# Editing a nanobody against a DUF4468 domain-containing protein

The target is a DUF4468 domain-containing protein from Gammaproteobacteria.

Target sequence: MKNIMFSLLLIVSIQGCTSADSVNYPISQSDIQPQTYTFLDLKGDKGELWKKARNHIATVYGDSKEVMRVEDESEGSLIGKGLVQWKMIDSAISPYCYSSYDIRFLAKDGRARLQLELLPGVPAGSECVAWTLPSKYGYDQVLTKFGLMAKKFETSLRGEDSIGSMNDF

Starting nanobody, numbered sequentially along the chain: QVQLVESGGGLVRTGGSLRLSCAASGSTSGIAMWKWYRQAPGLQREWIATIFRSGIVSYASSVEGRFTGSRENEETVYLYLNNLEPEDTAVYYCEVALDDGKRSYWGQGTQVTVSS

Co-folded model of the target and the binder:
């Protein structure tokens, strides 16, 4: 007679417990952090990368004088400000909410850094006058847009487009 | 619905390295970005990196140059922790938000402990 002992093996699931949070409340001031994007292994020196960045901003924003406050080619730096739209609700009837953000760019030989940082406050033209800080939903939209802007910025820095040749005129 | 599992934490000596992963499952097609946070005992949760669908990564100043984020595929991201110091000891969490903006989802976290 074989005695079969049934040992009940307690299998501990290693599946993570996932929680879900509401996105409908304003973020806190401490949630605003500079978003830093670093681009390595670029072709070009400081001056060439600075010109590509300056021309990218001029192309994307139309009137670069309204965006750029500092254009220092010798230091390889650009400092400016922009506006970003975010939705209050996922609907076509959402109010037009806007926030300002800082743009900081620094070029070095073969590399560059971009910083984008949301600013608290309600810029002119925003319908969301009580929202000095966006909702979590709004801030995530801002961050998504920053990521897209940073990717387009990288593409321009790595490109051999006609913008670079315009500097010969 | 999205489920997140962080892994790769552990005990390492000062100067050591770890690779954390965040694996998403369920309805993952709408994930726009993966955020990494950490929380040390008695401190507020700190954002440290965001990995975008495009593969571009943003970093907090506190970790830039030491930590590297990458996107493996549509459902998994990594965070490489290099040159670790005792101050990096924390529970590391990932968060995802979907394109529809209705919810964000959090994993349970993975413990990183850096000994002297």
């Amino acid at each position: 007679m074989k005695n079969i002992m049934f040992s009940l093996l307690l299998i501990v699931s290693i599946q993570g417990c996932t929680s879900a949070d509401s996105v409908n409340y304003p973020i806190s001031q401490s949630d605003i952090q500079p978003q830093t994007y670093t681009f390595l292994d670029l072709k070009g020196d400081k001056g060439e990368l600075w010109k590509k960045a300056r021309n990218h901003i001029a192309t994307v924003y139309g009137d670069s004088k309204e965006v750029m406050r500092v254009e220092d080619e010798s230091e390889g730096s650009l400092i400016g400000k922009g506006l970003v739209q975010w939705k209050m609700i996922d609907s076509a009837i959402s109010p037009y909410c806007y926030s300002s953000y800082d743009i900081r760019f620094l070029a070095k030989d073969g590399r560059a850094r971009l910083q984008l940082e949301l600013l608290p406050g309600v810029p002119a033209g925003s319908e969301c006058v009580a929202w000095t800080l966006p909702s979590k939903y709004g801030y995530d939209q801002v961050l998504t847009k920053f990521g897209l802007m940073a990717k387009k910025f990288e593409t321009s820095l790595r490109g051999e487009d006609s913008i670079g040749s315009m500097n010969d005129f | 619905q999205v489920q997140l599992v962080e892994s790769g934490g552990g005990l390492v000596r000062t100067g050591g390295s770890l690779r954390l992963s965040c694996a998403a499952s369920g309805s993952t097609s709408g994930i726009a970005m993966w955020k990494w946070y950490r929380q040390a005992p008695g401190l507020q949760r700190e954002w440290i990196a965001t990995i975008f669908r495009s593969g571009i990564v943003s970093y907090a100043s506190s970790v830039e140059g030491r930590f590297t984020g990458s996107r493996e595929n549509e459902e998994t991201v990594y965070l490489y922790l290099n040159n670790l110091e005792p101050e990096d000891t924390a529970v590391y969490y990932c968060e995802v938000a979907l394109d529809d903006g209705k919810r964000s989802y959090w994993g349970q976290g993975t413990q990183v402990t850096v000994s002297s």

All structures and binding effects here are computed, and none has been measured.

## I56T

With I56T in CDR2, predicted affinity is far lower. The binder's Ile56 rests against the target's Tyr37, Gly147, Ala150 and Lys151, a largely nonpolar surface that a shorter, polar threonine may cover poorly. The model cannot place this mutant reliably, so its new contacts are unknown.

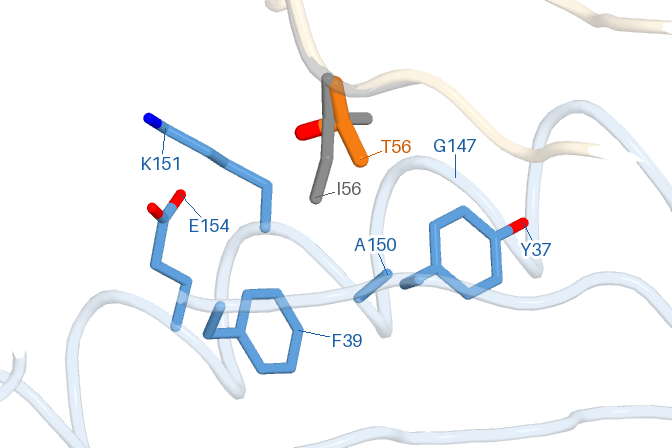
I56T overlaid on the parent pose, with the old side chain gray, the new one orange and target residues, including Tyr37 and Ala150, blue. Dashes in these pictures mark polar contacts in a single prediction; a bond that most other predictions lack is treated as absent in the text.

## S58L

The CDR2 edit S58L makes the nanobody much less likely to bind, by the model. Its Ser58 hydrogen-bonds to target Gln35 and fits against Tyr37. Leucine lacks the hydroxyl and adds bulk, either of which could explain why no dependable pose emerges.

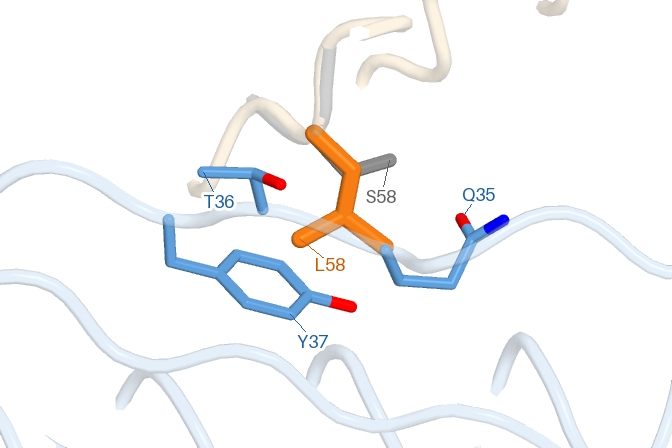
S58L overlaid on the parent pose beside target Gln35, Thr36 and Tyr37.

## A97V

A97V, in CDR3, improves predicted binding. Alanine only grazes target Asp140, whereas valine sits against it, perhaps filling a small gap. The pose also shifts: binder Lys102 meets target Tyr137, while binder Leu4, Val5 and Phe52 lose their respective contacts with target Thr18, Gln15 and Tyr37. The benefit may therefore not be purely local. This mutant becomes the parent sequence.

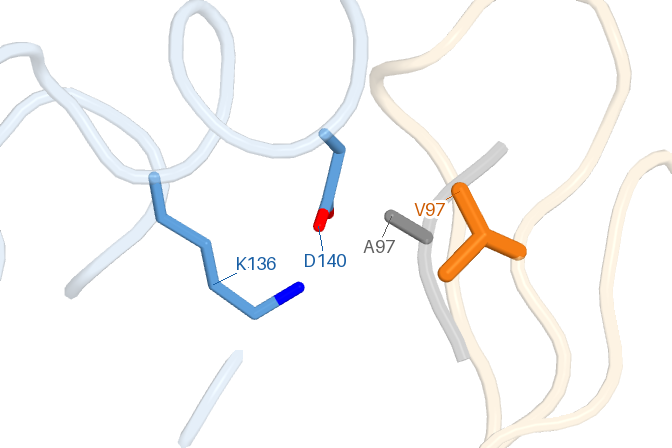
A97V beside target Lys136 and Asp140.

## M33N

The modelled interaction gets much weaker with M33N in CDR1. Methionine lies against target Asp140 and Leu143, but the shorter, polar asparagine merely brushes Thr144. The binder also loses its contacts with target Lys151 and the salt bridge from its Glu95 to target Lys136, suggesting that methionine helps seat the wider interface.

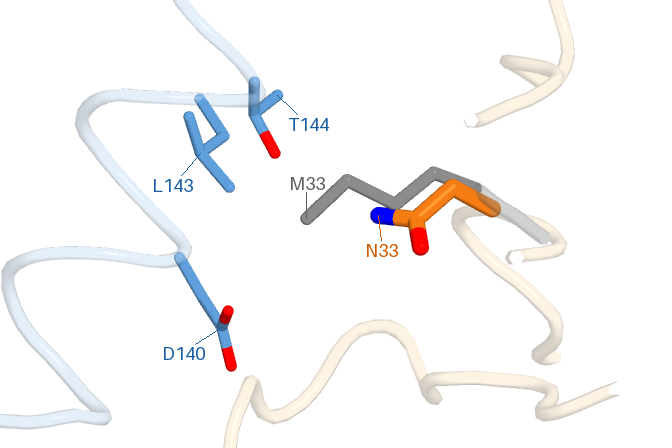
M33N with target Asp140, Leu143 and Thr144.

## S104R

S104R in CDR3 leaves predicted binding about the same. Serine hardly reaches target Lys136, while arginine contacts both it and Val23 and forms a salt bridge with Asp140. Those gains may be offset by placing a positive charge near Lys136 and by lost contacts with target Leu143 and Lys151. The parent sequence keeps serine.

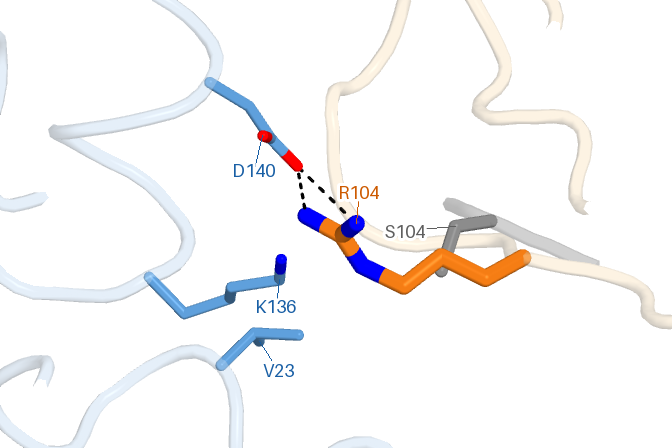
S104R among target Val23, Lys136 and Asp140.

## I56T with Val97 in place

Made on the parent sequence carrying Val97, I56T ranks far lower. Isoleucine's contacts with target Tyr37, Ala150 and Lys151 give way to a different pose, in which threonine touches Phe39 and hydrogen-bonds to Glu154. The new polar contact apparently cannot make up for the original nonpolar fit.

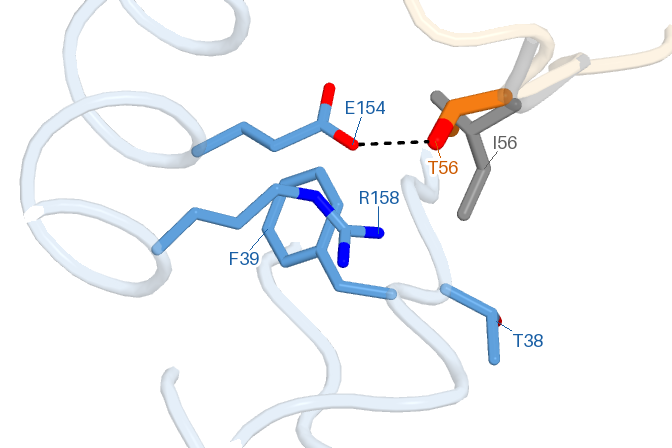
I56T near target Phe39 and Glu154, with the parent binder overlaid on the mutant's pose.

## K102T

Predicted binding is sharply reduced by K102T in CDR3. Both lysine and threonine lean on target Tyr137, so the contacts do not explain the drop. The pose does shift, and a short, branched side chain may hold the loop differently.

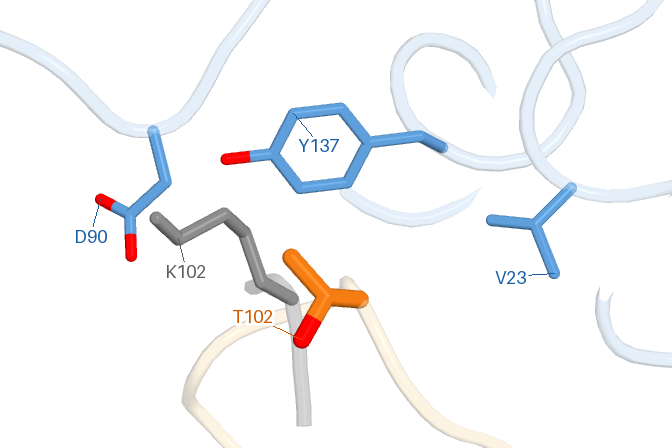
K102T with target Val23, Asp90 and Tyr137.

## V97N

V97N gives a much lower predicted affinity. Valine lies against target Asp140, and with asparagine the model finds no trustworthy arrangement of the complex. A short polar amide may be costly to bury here without a suitable partner.

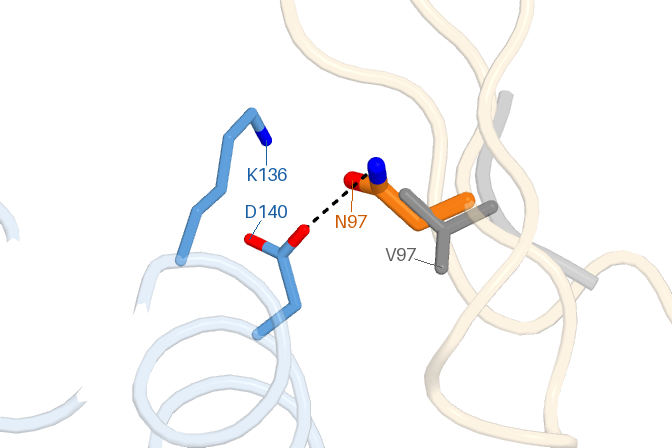
V97N beside target Lys136 and Asp140.

## G101L

With G101L in CDR3, the modelled interaction gets stronger. Glycine scarcely meets target Tyr137 and Asp140, whereas leucine settles against both and reaches Gln141. It probably helps by covering helix surface that glycine leaves open, since even polar residues offer carbon atoms for packing.

The binder's Val97 loses its close contact with target Asp140, but binder Glu95 also ends up farther from that like charge, which may ease repulsion. G101L joins A97V in the parent sequence.

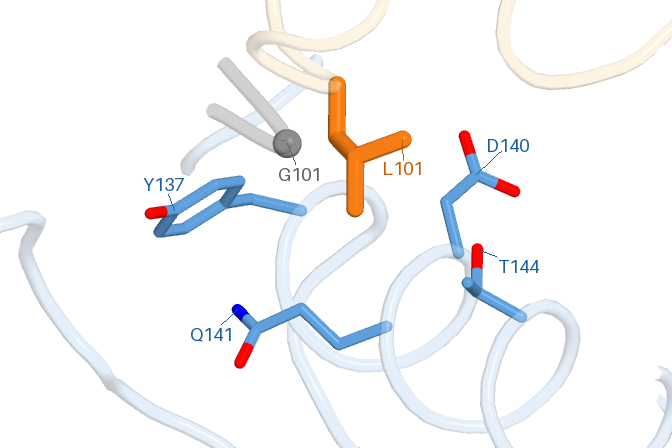
G101L with target Tyr137, Asp140, Gln141 and Thr144.

## V97R

The V97R mutant ranks about level with the parent sequence. Valine now only skims target Asp140, and arginine forms a salt bridge with it. However, arginine also sits near the positive target Lys136, which loses its salt bridge to binder Glu95. One ion pair seems to be traded for another, and valine stays.

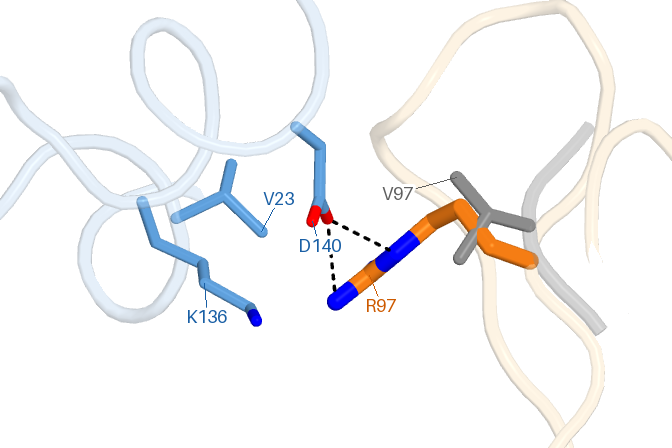
V97R among target Val23, Lys136 and Asp140.

## K35G

After K35G in CDR1, the model rates the nanobody far less likely to bind. Its Lys35 forms a salt bridge with target Asp140, despite lying near Lys136. Glycine removes the entire side chain, and no reliable pose remains. The ion pair probably outweighs the nearby repulsion, though glycine could also loosen the nanobody's own structure.

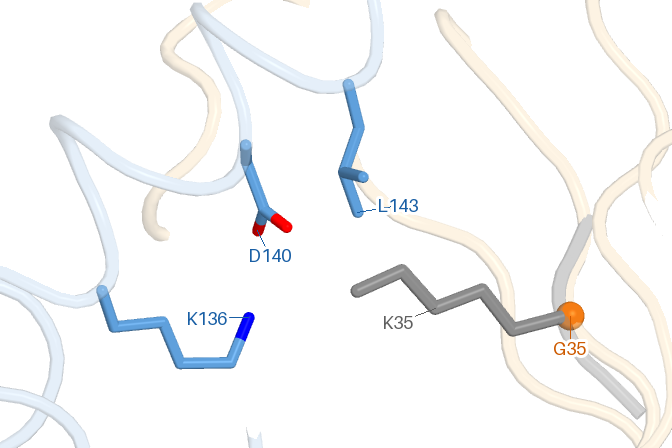
K35G overlaid on the parent pose near target Lys136, Asp140 and Leu143.

## L101M

Predicted affinity is essentially unchanged by L101M. Methionine covers target Tyr137, Asp140 and Gln141 just as leucine does, suggesting that nonpolar bulk matters more here than exact shape. The edit is not carried forward.

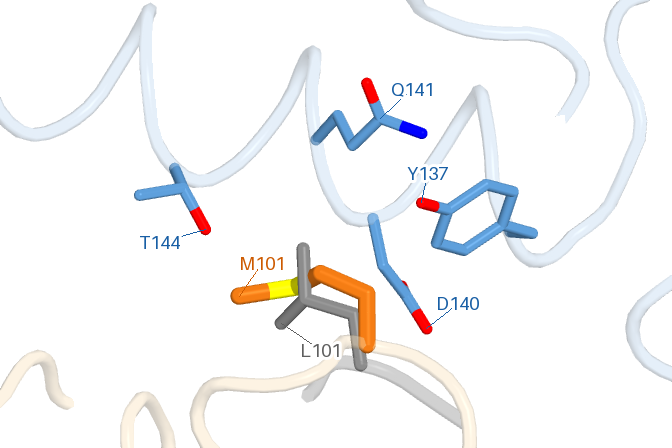
L101M beside target Tyr137, Asp140, Gln141 and Thr144.

## F52L

F52L in CDR2 makes little difference to predicted binding. Phenylalanine touches target Leu143 and Gly147, while leucine keeps only Gly147, and binder Ile56 loses touch with target Ala150. The aromatic ring appears dispensable when another nonpolar group replaces it, but the parent sequence retains Phe52.

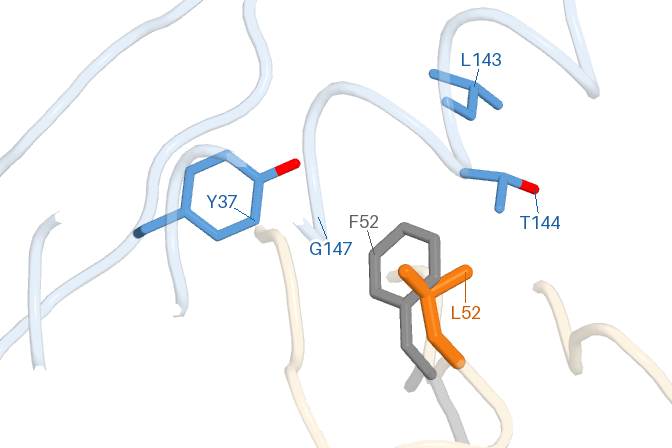
F52L with target Tyr37, Leu143, Thr144 and Gly147.

## S58M

S58M weakens the modelled interaction greatly. Serine's hydrogen bond to target Gln35 and its contact with Tyr37 disappear, and the binder adopts another pose with methionine against target Leu106. Like leucine at this position, methionine seems ill suited to a small polar site.

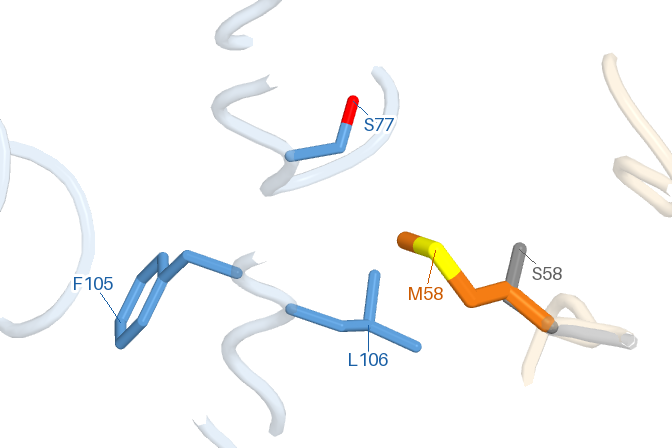
S58M near target Ser77, Phe105 and Leu106, with the parent binder overlaid on the mutant's pose.

## I56F

The I56F mutant ranks far below the parent sequence. Phenylalanine still touches target Tyr37 and Ala150 but exchanges Gly147 for Phe39, and binder Glu64 gains a salt bridge to target Arg113. These contacts do not readily explain so large a loss. Together with I56T, the result suggests that this site needs isoleucine's shape as well as its nonpolar character.

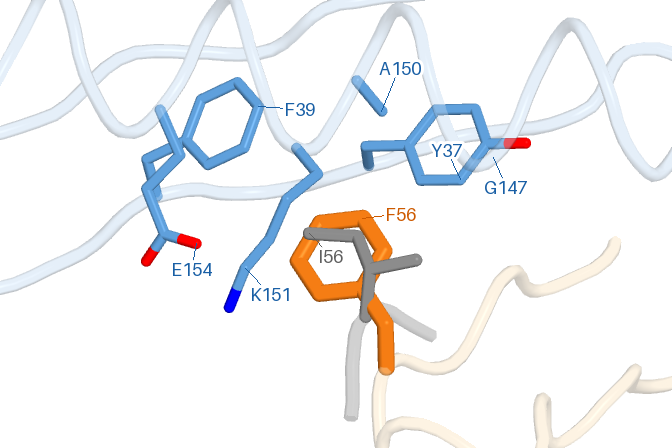
I56F among target Tyr37, Phe39, Gly147 and Ala150.

## S58T

Predicted affinity is lower with S58T. Threonine stays against target Gln35 and Tyr37, but its hydrogen bond goes to the backbone of Thr36 instead of to Gln35. A new salt bridge between binder Glu64 and target Arg113 does not compensate. Keeping a small hydroxyl-bearing side chain may be why this edit costs less than leucine or methionine.

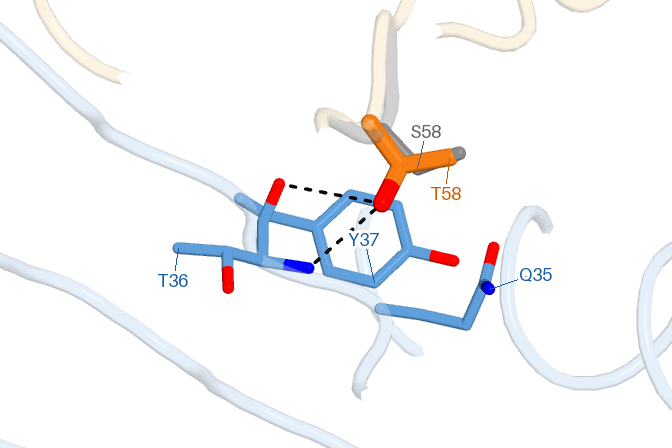
S58T beside target Gln35, Thr36 and Tyr37.

## L101F

With L101F, predicted binding holds roughly steady. The ring keeps leucine's contacts with target Tyr137, Asp140 and Gln141 and adds Thr144, which binder Phe52 now touches too. Leucine apparently already covers the useful surface, and it stays.

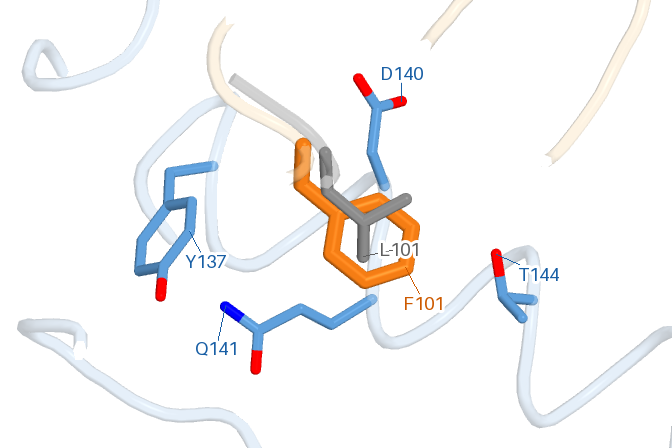
L101F with target Tyr137, Asp140, Gln141 and Thr144.

## The design with A97V and G101L

The best design carries A97V and G101L. It ranks far higher than the starting nanobody, and its interface is predicted with confidence.

Final sequence: QVQLVESGGGLVRTGGSLRLSCAASGSTSGIAMWKWYRQAPGLQREWIATIFRSGIVSYASSVEGRFTGSRENEETVYLYLNNLEPEDTAVYYCEVVLDDLKRSYWGQGTQVTVSS

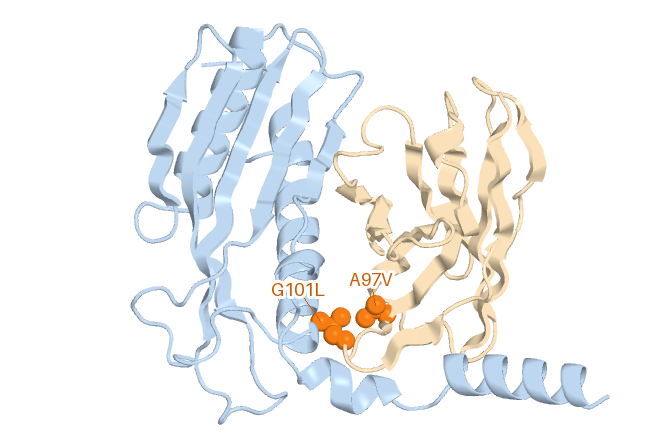
The whole complex, with the target pale blue, the binder pale orange and the A97V and G101L side chains as orange spheres.

## What this target wants from a binder

The predictions favor a precise fit where CDR2 meets the target's strand and helix. Binder Ile56 spans target Tyr37, Gly147 and Ala150, and the small binder Ser58 hydrogen-bonds to target Gln35. Binder Trp47, Tyr59 and Glu64 also contact this strand, though no edit tests them.

Around target Asp140, the model prefers the binder's long, nonpolar Met33 and positive Lys35, with Lys102 against target Tyr137. Binder position 101 benefits from a sizeable nonpolar side chain, with leucine, methionine and phenylalanine about equal. Position 52 accepts phenylalanine or leucine, and position 97 favors valine over alanine, with arginine tolerated alongside Leu101.

The predictions argue against enlarging binder Ser58, swapping Ile56 for threonine or phenylalanine, shortening Lys35 or Lys102, and putting asparagine at 33 or 97. Extra salt bridges to target Asp140 bring no predicted gain, possibly because the added positive charge also lands beside target Lys136.